The target is the CRAL-TRIO domain of protein ctg-1 from Caenorhabditis elegans.

Target sequence: PPECLEKYCGYGLLGDTEGRPILMSLLGNVDVEGLLRSVASLDYIKFSLAAIEKGMKLCEEKAKESGRPFEQMTLVFDLENITSAHFSCKQFASSFTTLVSLFQDHYPLFLRKILIIRAPEMARIAYASITAILQDPITRLVEMPSESDWKWSLAQIVNLDAWPMYWGGNLVENG

Starting binder: SENKEKKQKLLELIRKMIKQFKKFMKEFEKLEKSEDDSEDNQKEKSTLLFILIFMSHIITSLIEYALYALN

Co-folded model of the target and the binder:
Amino acid sequence: PPECLEKYCGYGLLGDTEGRPILMSLLGNVDVEGLLRSVASLDYIKFSLAAIEKGMKLCEEKAKESGRPFEQMTLVFDLENITSAHFSCKQFASSFTTLVSLFQDHYPLFLRKILIIRAPEMARIAYASITAILQDPITRLVEMPSESDWKWSLAQIVNLDAWPMYWGGNLVENG
Amino acid sequence: SENKEKKQKLLELIRKMIKQFKKFMKEFEKLEKSEDDSEDNQKEKSTLLFILIFMSHIITSLIEYALYALN
């Protein structure tokens, strides 16, 4: 099951060394400025929403069935190549705060850890500034390792030699 | 049971995230239709688009997790 969702979509469900769910997201692979320059940025967002609503309908249909015992998930965000300008914007701070508030009542049930790798310096500064003011308990689950330490942090939850390079590991998968 | 309650709480979280996504999408649409060509307006559009994409990854991840946990 760790390889069930695909390397081509920029996010996927995988497993840690103990089989617990890891949800990976390669946020740096999204060309935000390219989308803005295209006339299709709103259409892209609307398409994303349609896919989300379709998935939510499936979740609601499946909720009537027995399921697996609940295990907390780890979220991994890879920010390599991400545009740093977003992090200095006031709107980012307010929007991020809103997102944290949505998780506040629910995160102990669902989240084991949030690992943010390859974050640019501006993202680190923005995060530190927001969390110093916010002081929300969810920040205790967040790890944002330095550029020199991020592979070590990832190695604590996965076997890097078995983890594909696409997701930040050492495994070379030839096509 | 406890598993049933956890399922309902997860669905509740996803619904809240979708509602907020729609709110940010409406804000983005207003900025897209604005005649303001200033660097500040462009920076706001770019940042809100990034937030929407960030949210889409989170919401999709939660949906995939929910489908995994439900089956």

Every structure and every change in binding we will see is computed by a model, not measured.

Our first variant changes binder Leu49 to Gly and Leu62 to Asn, both in the second helix. Leu49 sits against the target's Val32, Leu35, Leu36 and Ile45, and Leu62 against its Met73. In the prediction, this variant behaves as a binder about equivalent to the start, which remains the running best. Gly49 only grazes target Leu36, while Asn62 hydrogen-bonds to target Tyr107. That bond may offset the lost hydrophobic contact, but we cannot separate the effects.

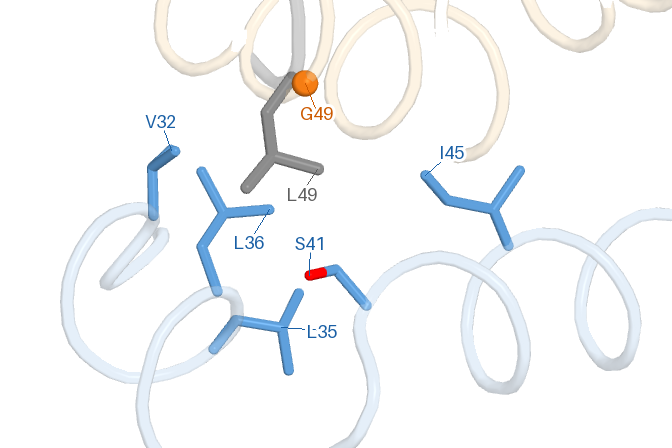
Binder Leu49 (gray) to Gly (orange), with target Val32, Leu35, Leu36 and Ile45 in blue. Throughout, dashed lines are the polar contacts of just the one model drawn; the discussion ignores those that don't recur across predictions.

Next come Asn3 to Asp and Tyr65 to Lys. Asn3 hydrogen-bonds to the target backbone at Arg68 and Phe70, and Tyr65 lies among target Pro21, Phe70, Met73 and Phe110. Benchmarked against the running best, the variant ranks about equally for predicted binding, so we leave it. Asp3 keeps the bond to Phe70. Lys65 loses Pro21 and Phe110 but preserves a bond to the backbone of target Glu71, and its long stem perhaps partly replaces the ring.

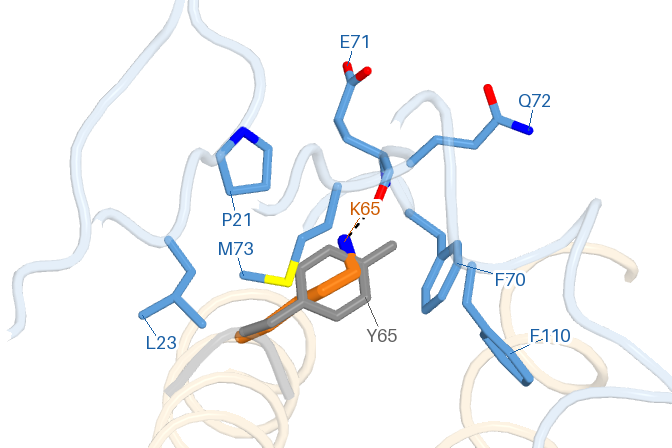
Binder Tyr65 to Lys, near target Pro21, Phe70, Glu71, Met73 and Phe110.

Now the binder is altered by Ile63 to Trp and Tyr68 to Asp. Ile63 touches target Ile52, Gly55 and Cys59, and Tyr68 touches target Leu13 and Arg68. The predicted grip loosens, and both mutations are dropped. Trp63 retains only Gly55, while Asp68 forms a salt bridge with Arg68 but loses Leu13. Tryptophan may be too bulky to settle against this target helix, or the tyrosine ring may be missed.

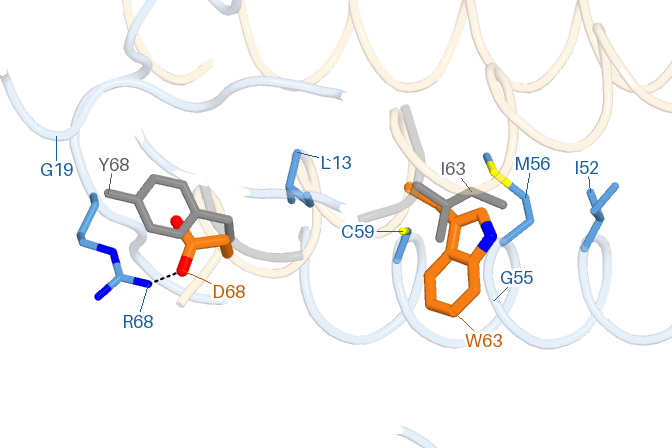
Binder Ile63 to Trp and Tyr68 to Asp, with target Leu13, Ile52, Gly55, Cys59 and Arg68.

Consider Lys16 to Ile, in the first helix, with Ser46 to Asn. Lys16 rests on target His106, and Ser46 hydrogen-bonds to target Glu33. The modelled interaction is essentially unaffected, and the running best stands. Ile16 shifts to target Leu102. Asn46 leaves Glu33 for the target's Val32, Leu36, Phe87 and His86 backbone, apparently an even trade.

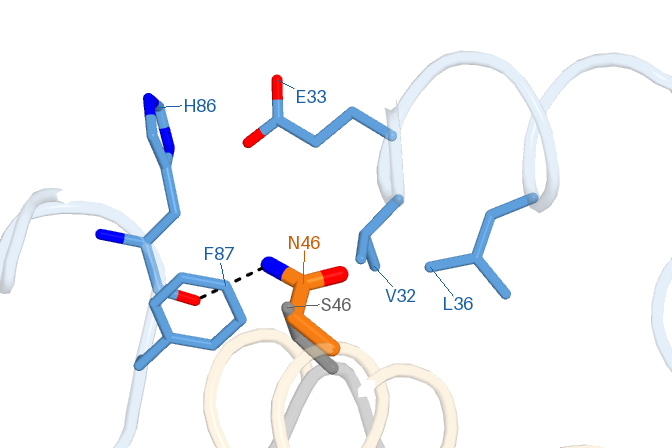
Binder Ser46 to Asn, among target Val32, Glu33, Leu36, His86 and Phe87.

We turn to Leu49 to Phe and Ala69 to Ile. Leu49 occupies the hydrophobic patch around target Leu35, while Ala69 touches target Phe70 and shares a backbone hydrogen bond with target Arg68. This variant is predicted to behave as an improved binder, and both mutations enter the running best. Phe49 keeps the leucine's partners and also reaches target Ser41, whereas Ile69 has the same partners as alanine. Larger nonpolar side chains probably cover these surfaces more fully, though either could be responsible.

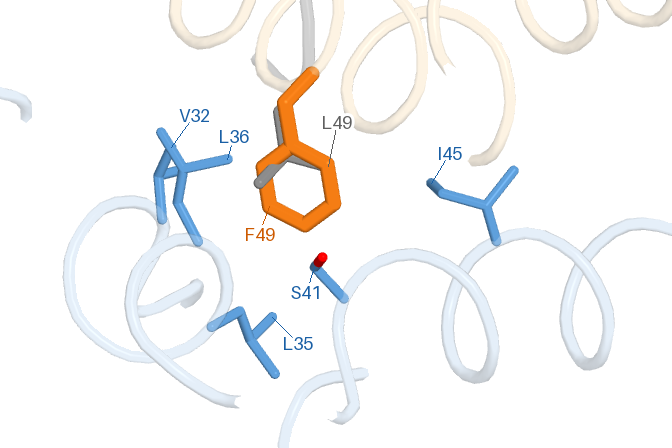
Binder Leu49 to Phe, facing target Val32, Leu35, Leu36, Ser41 and Ile45.

On that background come Met17 to Leu and Phe49 to Val. Met17 contacts target Leu102 and Phe103, and Phe49 spans the patch just described. Against the running best, the variant ranks lower for computed binding and is set aside. Leu17 keeps its neighbors, but Val49 falls short of target Ser41 and Ile45. Lost reach is a plausible cause, although glycine was tolerated here in another pairing, so size is not the whole story.

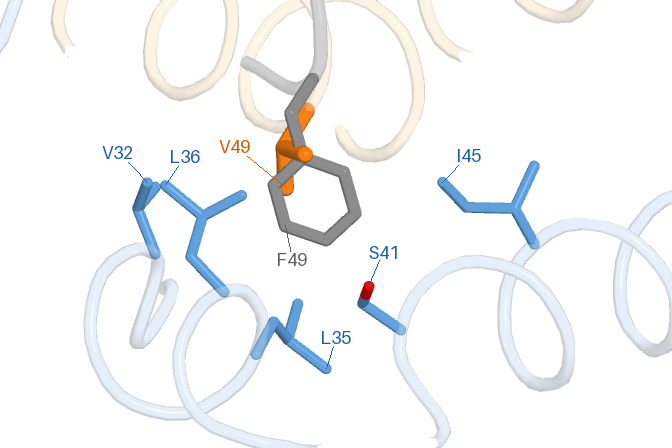
Binder Phe49 to Val, with target Val32, Leu35, Leu36, Ser41 and Ile45.

The binder's first helix now takes Met25 to Thr and Glu32 to Leu. Met25 lies across target Ile45 and Leu49, and Glu32 hydrogen-bonds to target Ser41. The expected grip stays much as it was, and neither mutation is kept. Thr25 holds only Ile45, and Leu32 cannot make the hydrogen bond. Binder Phe28 picks up Ser41, which may compensate.

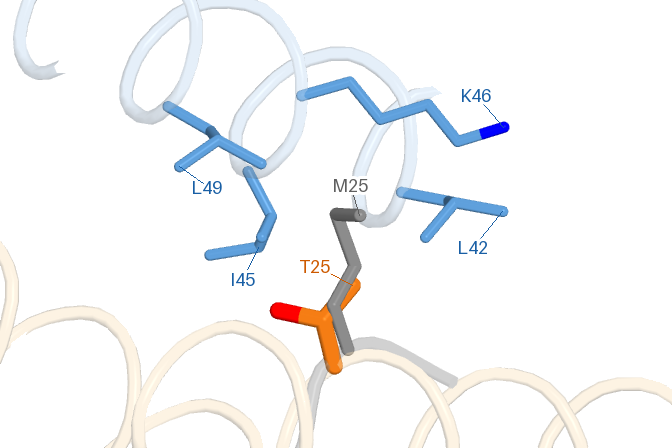
Binder Met25 to Thr, beside target Leu42, Ile45, Lys46 and Leu49.

What about Ser46 to His with Ile51 to Tyr? In the running best, Ser46 hydrogen-bonds to target His86, and Ile51 meets target Phe92 and Ser95. The predicted interaction hardly changes, so we keep neither. His46 lies against target Val32, Glu33, Leu36 and His86, while Tyr51 bonds to the Ser95 backbone but leaves Phe92. Gains and losses seem to cancel.

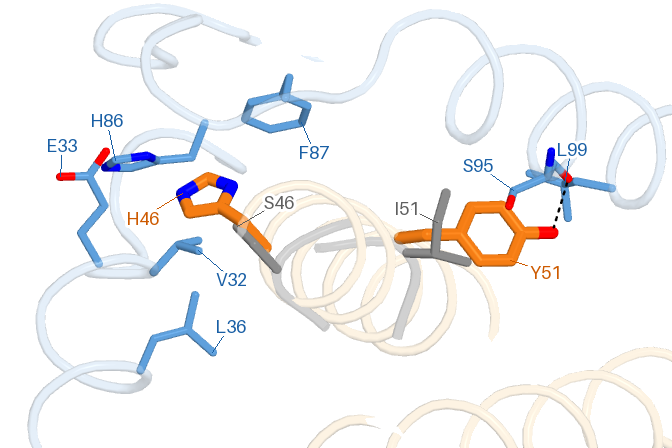
Binder Ser46 to His and Ile51 to Tyr, with target Val32, Glu33, Leu36, His86 and Ser95.

Another variant combines Glu12 to Lys and Leu70 to Lys. Glu12 just brushes target His106, and Leu70, near the binder's end, contacts target Cys59, Lys62 and Ala63. It behaves in the model much like the running best, which stays. Lys12 has no lasting partner, and Lys70 moves to the target loop at Ser66 and Gly67, bonding backbone to backbone with Arg68. This end of the binder may have alternative ways to sit.

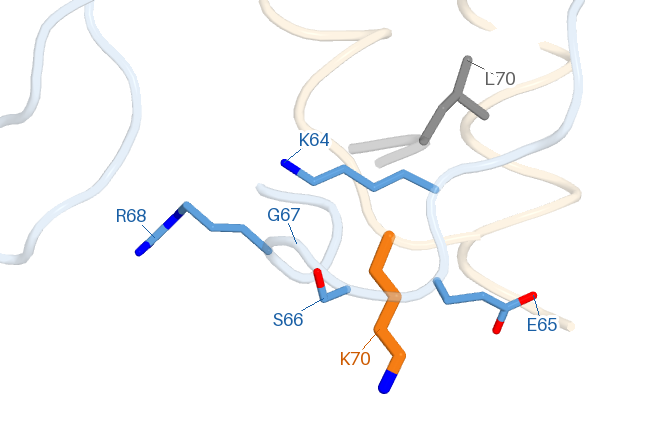
Binder Leu70 to Lys, with the old binder overlaid on the new pose, near target Ser66, Gly67 and Arg68.

Midway along the second helix, we have Ile53 to Glu and His57 to Ala. Ile53 touches target Val30, and His57 hydrogen-bonds to target Ser25 while leaning on its Leu27. The computed grip is about the same, and the pair is not retained. Ala57 gives up those partners for target Tyr8. Glu53 keeps Val30, meets target Tyr44 and hydrogen-bonds to Tyr8, possibly making up the difference.

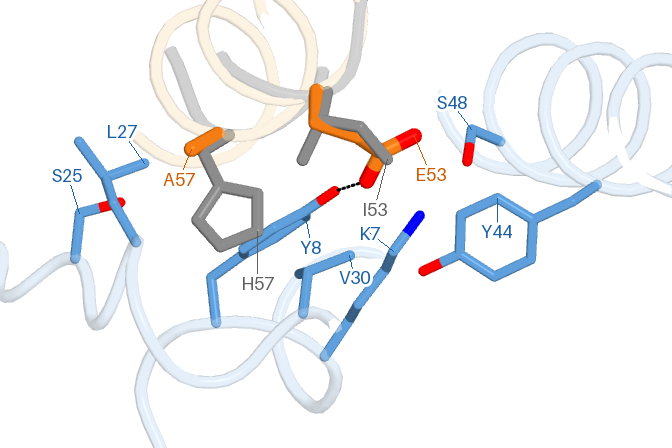
Binder Ile53 to Glu and His57 to Ala, with target Tyr8, Ser25, Leu27, Val30 and Tyr44.

Take Glu12 to Val and Ile63 to Met. Glu12 skims target His106, and Ile63 currently touches target Ile52 and Gly55. The interaction is predicted to be largely unaffected, leaving the running best in place. Val12 stays peripheral, while Met63 adds target Met56 and Cys59. A flexible chain seems to fit where tryptophan may not, but extra contact brings no evident reward.

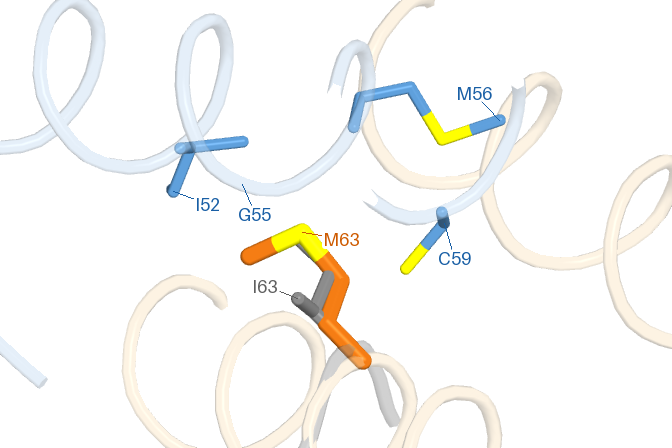
Binder Ile63 to Met, against target Ile52, Gly55, Met56 and Cys59.

Asn3 to Asp returns, this time with Phe54 to Leu. Asn3 now only grazes target Pro69 and Phe70, while Phe54 sits among target Leu27, Phe77 and Leu99. The variant behaves as a better binder in the prediction and becomes the running best. Asp3 rests on Phe70 and hydrogen-bonds to its backbone, and Leu54 keeps only Leu27. The restored bond may help, or leucine may ease crowding, which the contacts alone do not show. Asp3 brought no gain in its earlier pairing, so neither mutation gets sole credit.

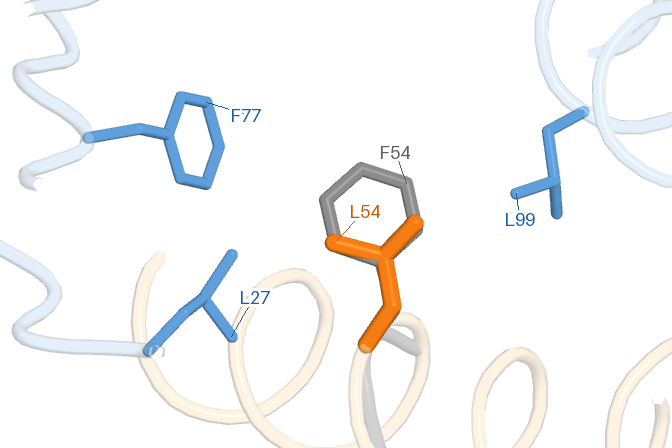
Binder Phe54 to Leu, with target Leu27, Phe77 and Leu99.

From there we try Glu27 to Lys and Ile51 to Phe. Glu27 scarcely reaches target Gln91, and Ile51 contacts target Phe92 and Ser95. The variant ranks level with the running best for modelled binding and is not adopted. Lys27 finds no stable contact. Phe51 extends to target Phe96 and Leu99, but binder Met55 loses Leu99, so the ring may simply redistribute the packing.

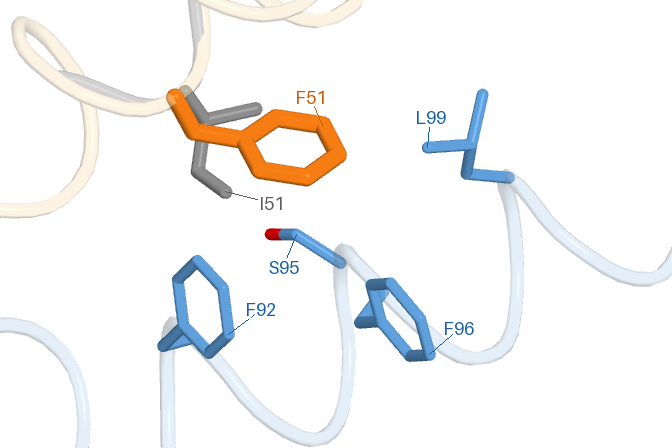
Binder Ile51 to Phe, beside target Phe92, Ser95, Phe96 and Leu99.

Here the binder is altered by Phe21 to Ile and Ser61 to Gly. Phe21 covers target Ile45 and Leu49, and Ser61 touches target Leu23. Its grip is predicted to loosen, so the running best holds. Ile21 loses Ile45, and Gly61 makes only glancing contact. Both mutations remove packing, and glycine may also destabilize the helix.

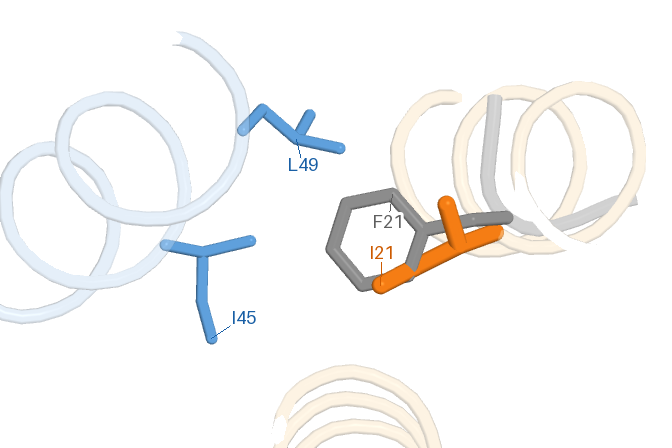
Binder Phe21 to Ile, facing target Ile45 and Leu49.

Then come Gln20 to Thr and His57 to Met. Gln20 lies along target Thr98 and Leu102, and His57 still engages target Ser25 and Leu27. The computed interaction suffers, and we discard the pair. Thr20 loses Thr98, while Met57 touches target Leu27 and Val30 without bonding to Ser25. That bond was dispensable in the alanine variant, where Glu53 supplied another, so the cost could lie in its uncompensated loss or in the shorter Thr20.

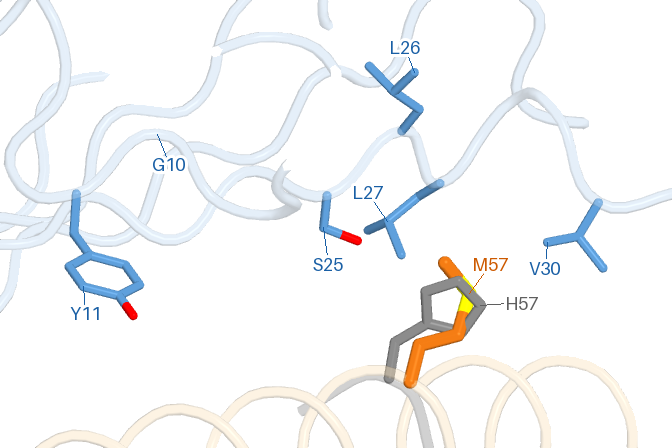
Binder His57 to Met, near target Ser25, Leu27 and Val30.

The best design overall therefore carries Asn3 to Asp, Leu49 to Phe, Phe54 to Leu and Ala69 to Ile. It is predicted to bind better than the start, with a confidently modelled interface.

Final binder: SEDKEKKQKLLELIRKMIKQFKKFMKEFEKLEKSEDDSEDNQKEKSTLFFILILMSHIITSLIEYALYILN

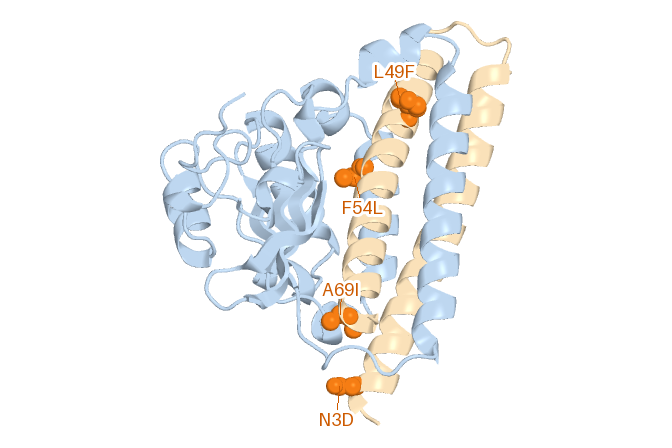
The final complex, with the target pale blue, the binder pale orange and the side chains that differ from the start as orange spheres.

So what does this target want? The predictions favor two helices with a broad hydrophobic face. On the first, binder Met17 meets target Leu102 and Phe103, and binder Phe21 covers target Ile45 and Leu49. Alongside, binder Arg15 and Lys22, never varied, form salt bridges to target Glu60 and Glu53. On the second, the favored side chains are an aromatic at 49, leucine at 54, isoleucine or methionine at 63, and isoleucine at 69, which joins binder Asp3 at target Phe70. Binder positions 12, 46 and 51 accept varied replacements.

The predictions argue against valine at 49, tryptophan at 63 with aspartate at 68, trimming Phe21 and Ser61 together, and replacing His57 with methionine while shortening Gln20. All these lessons come from paired mutations, and together they favor a side chain's fit over simply adding contacts.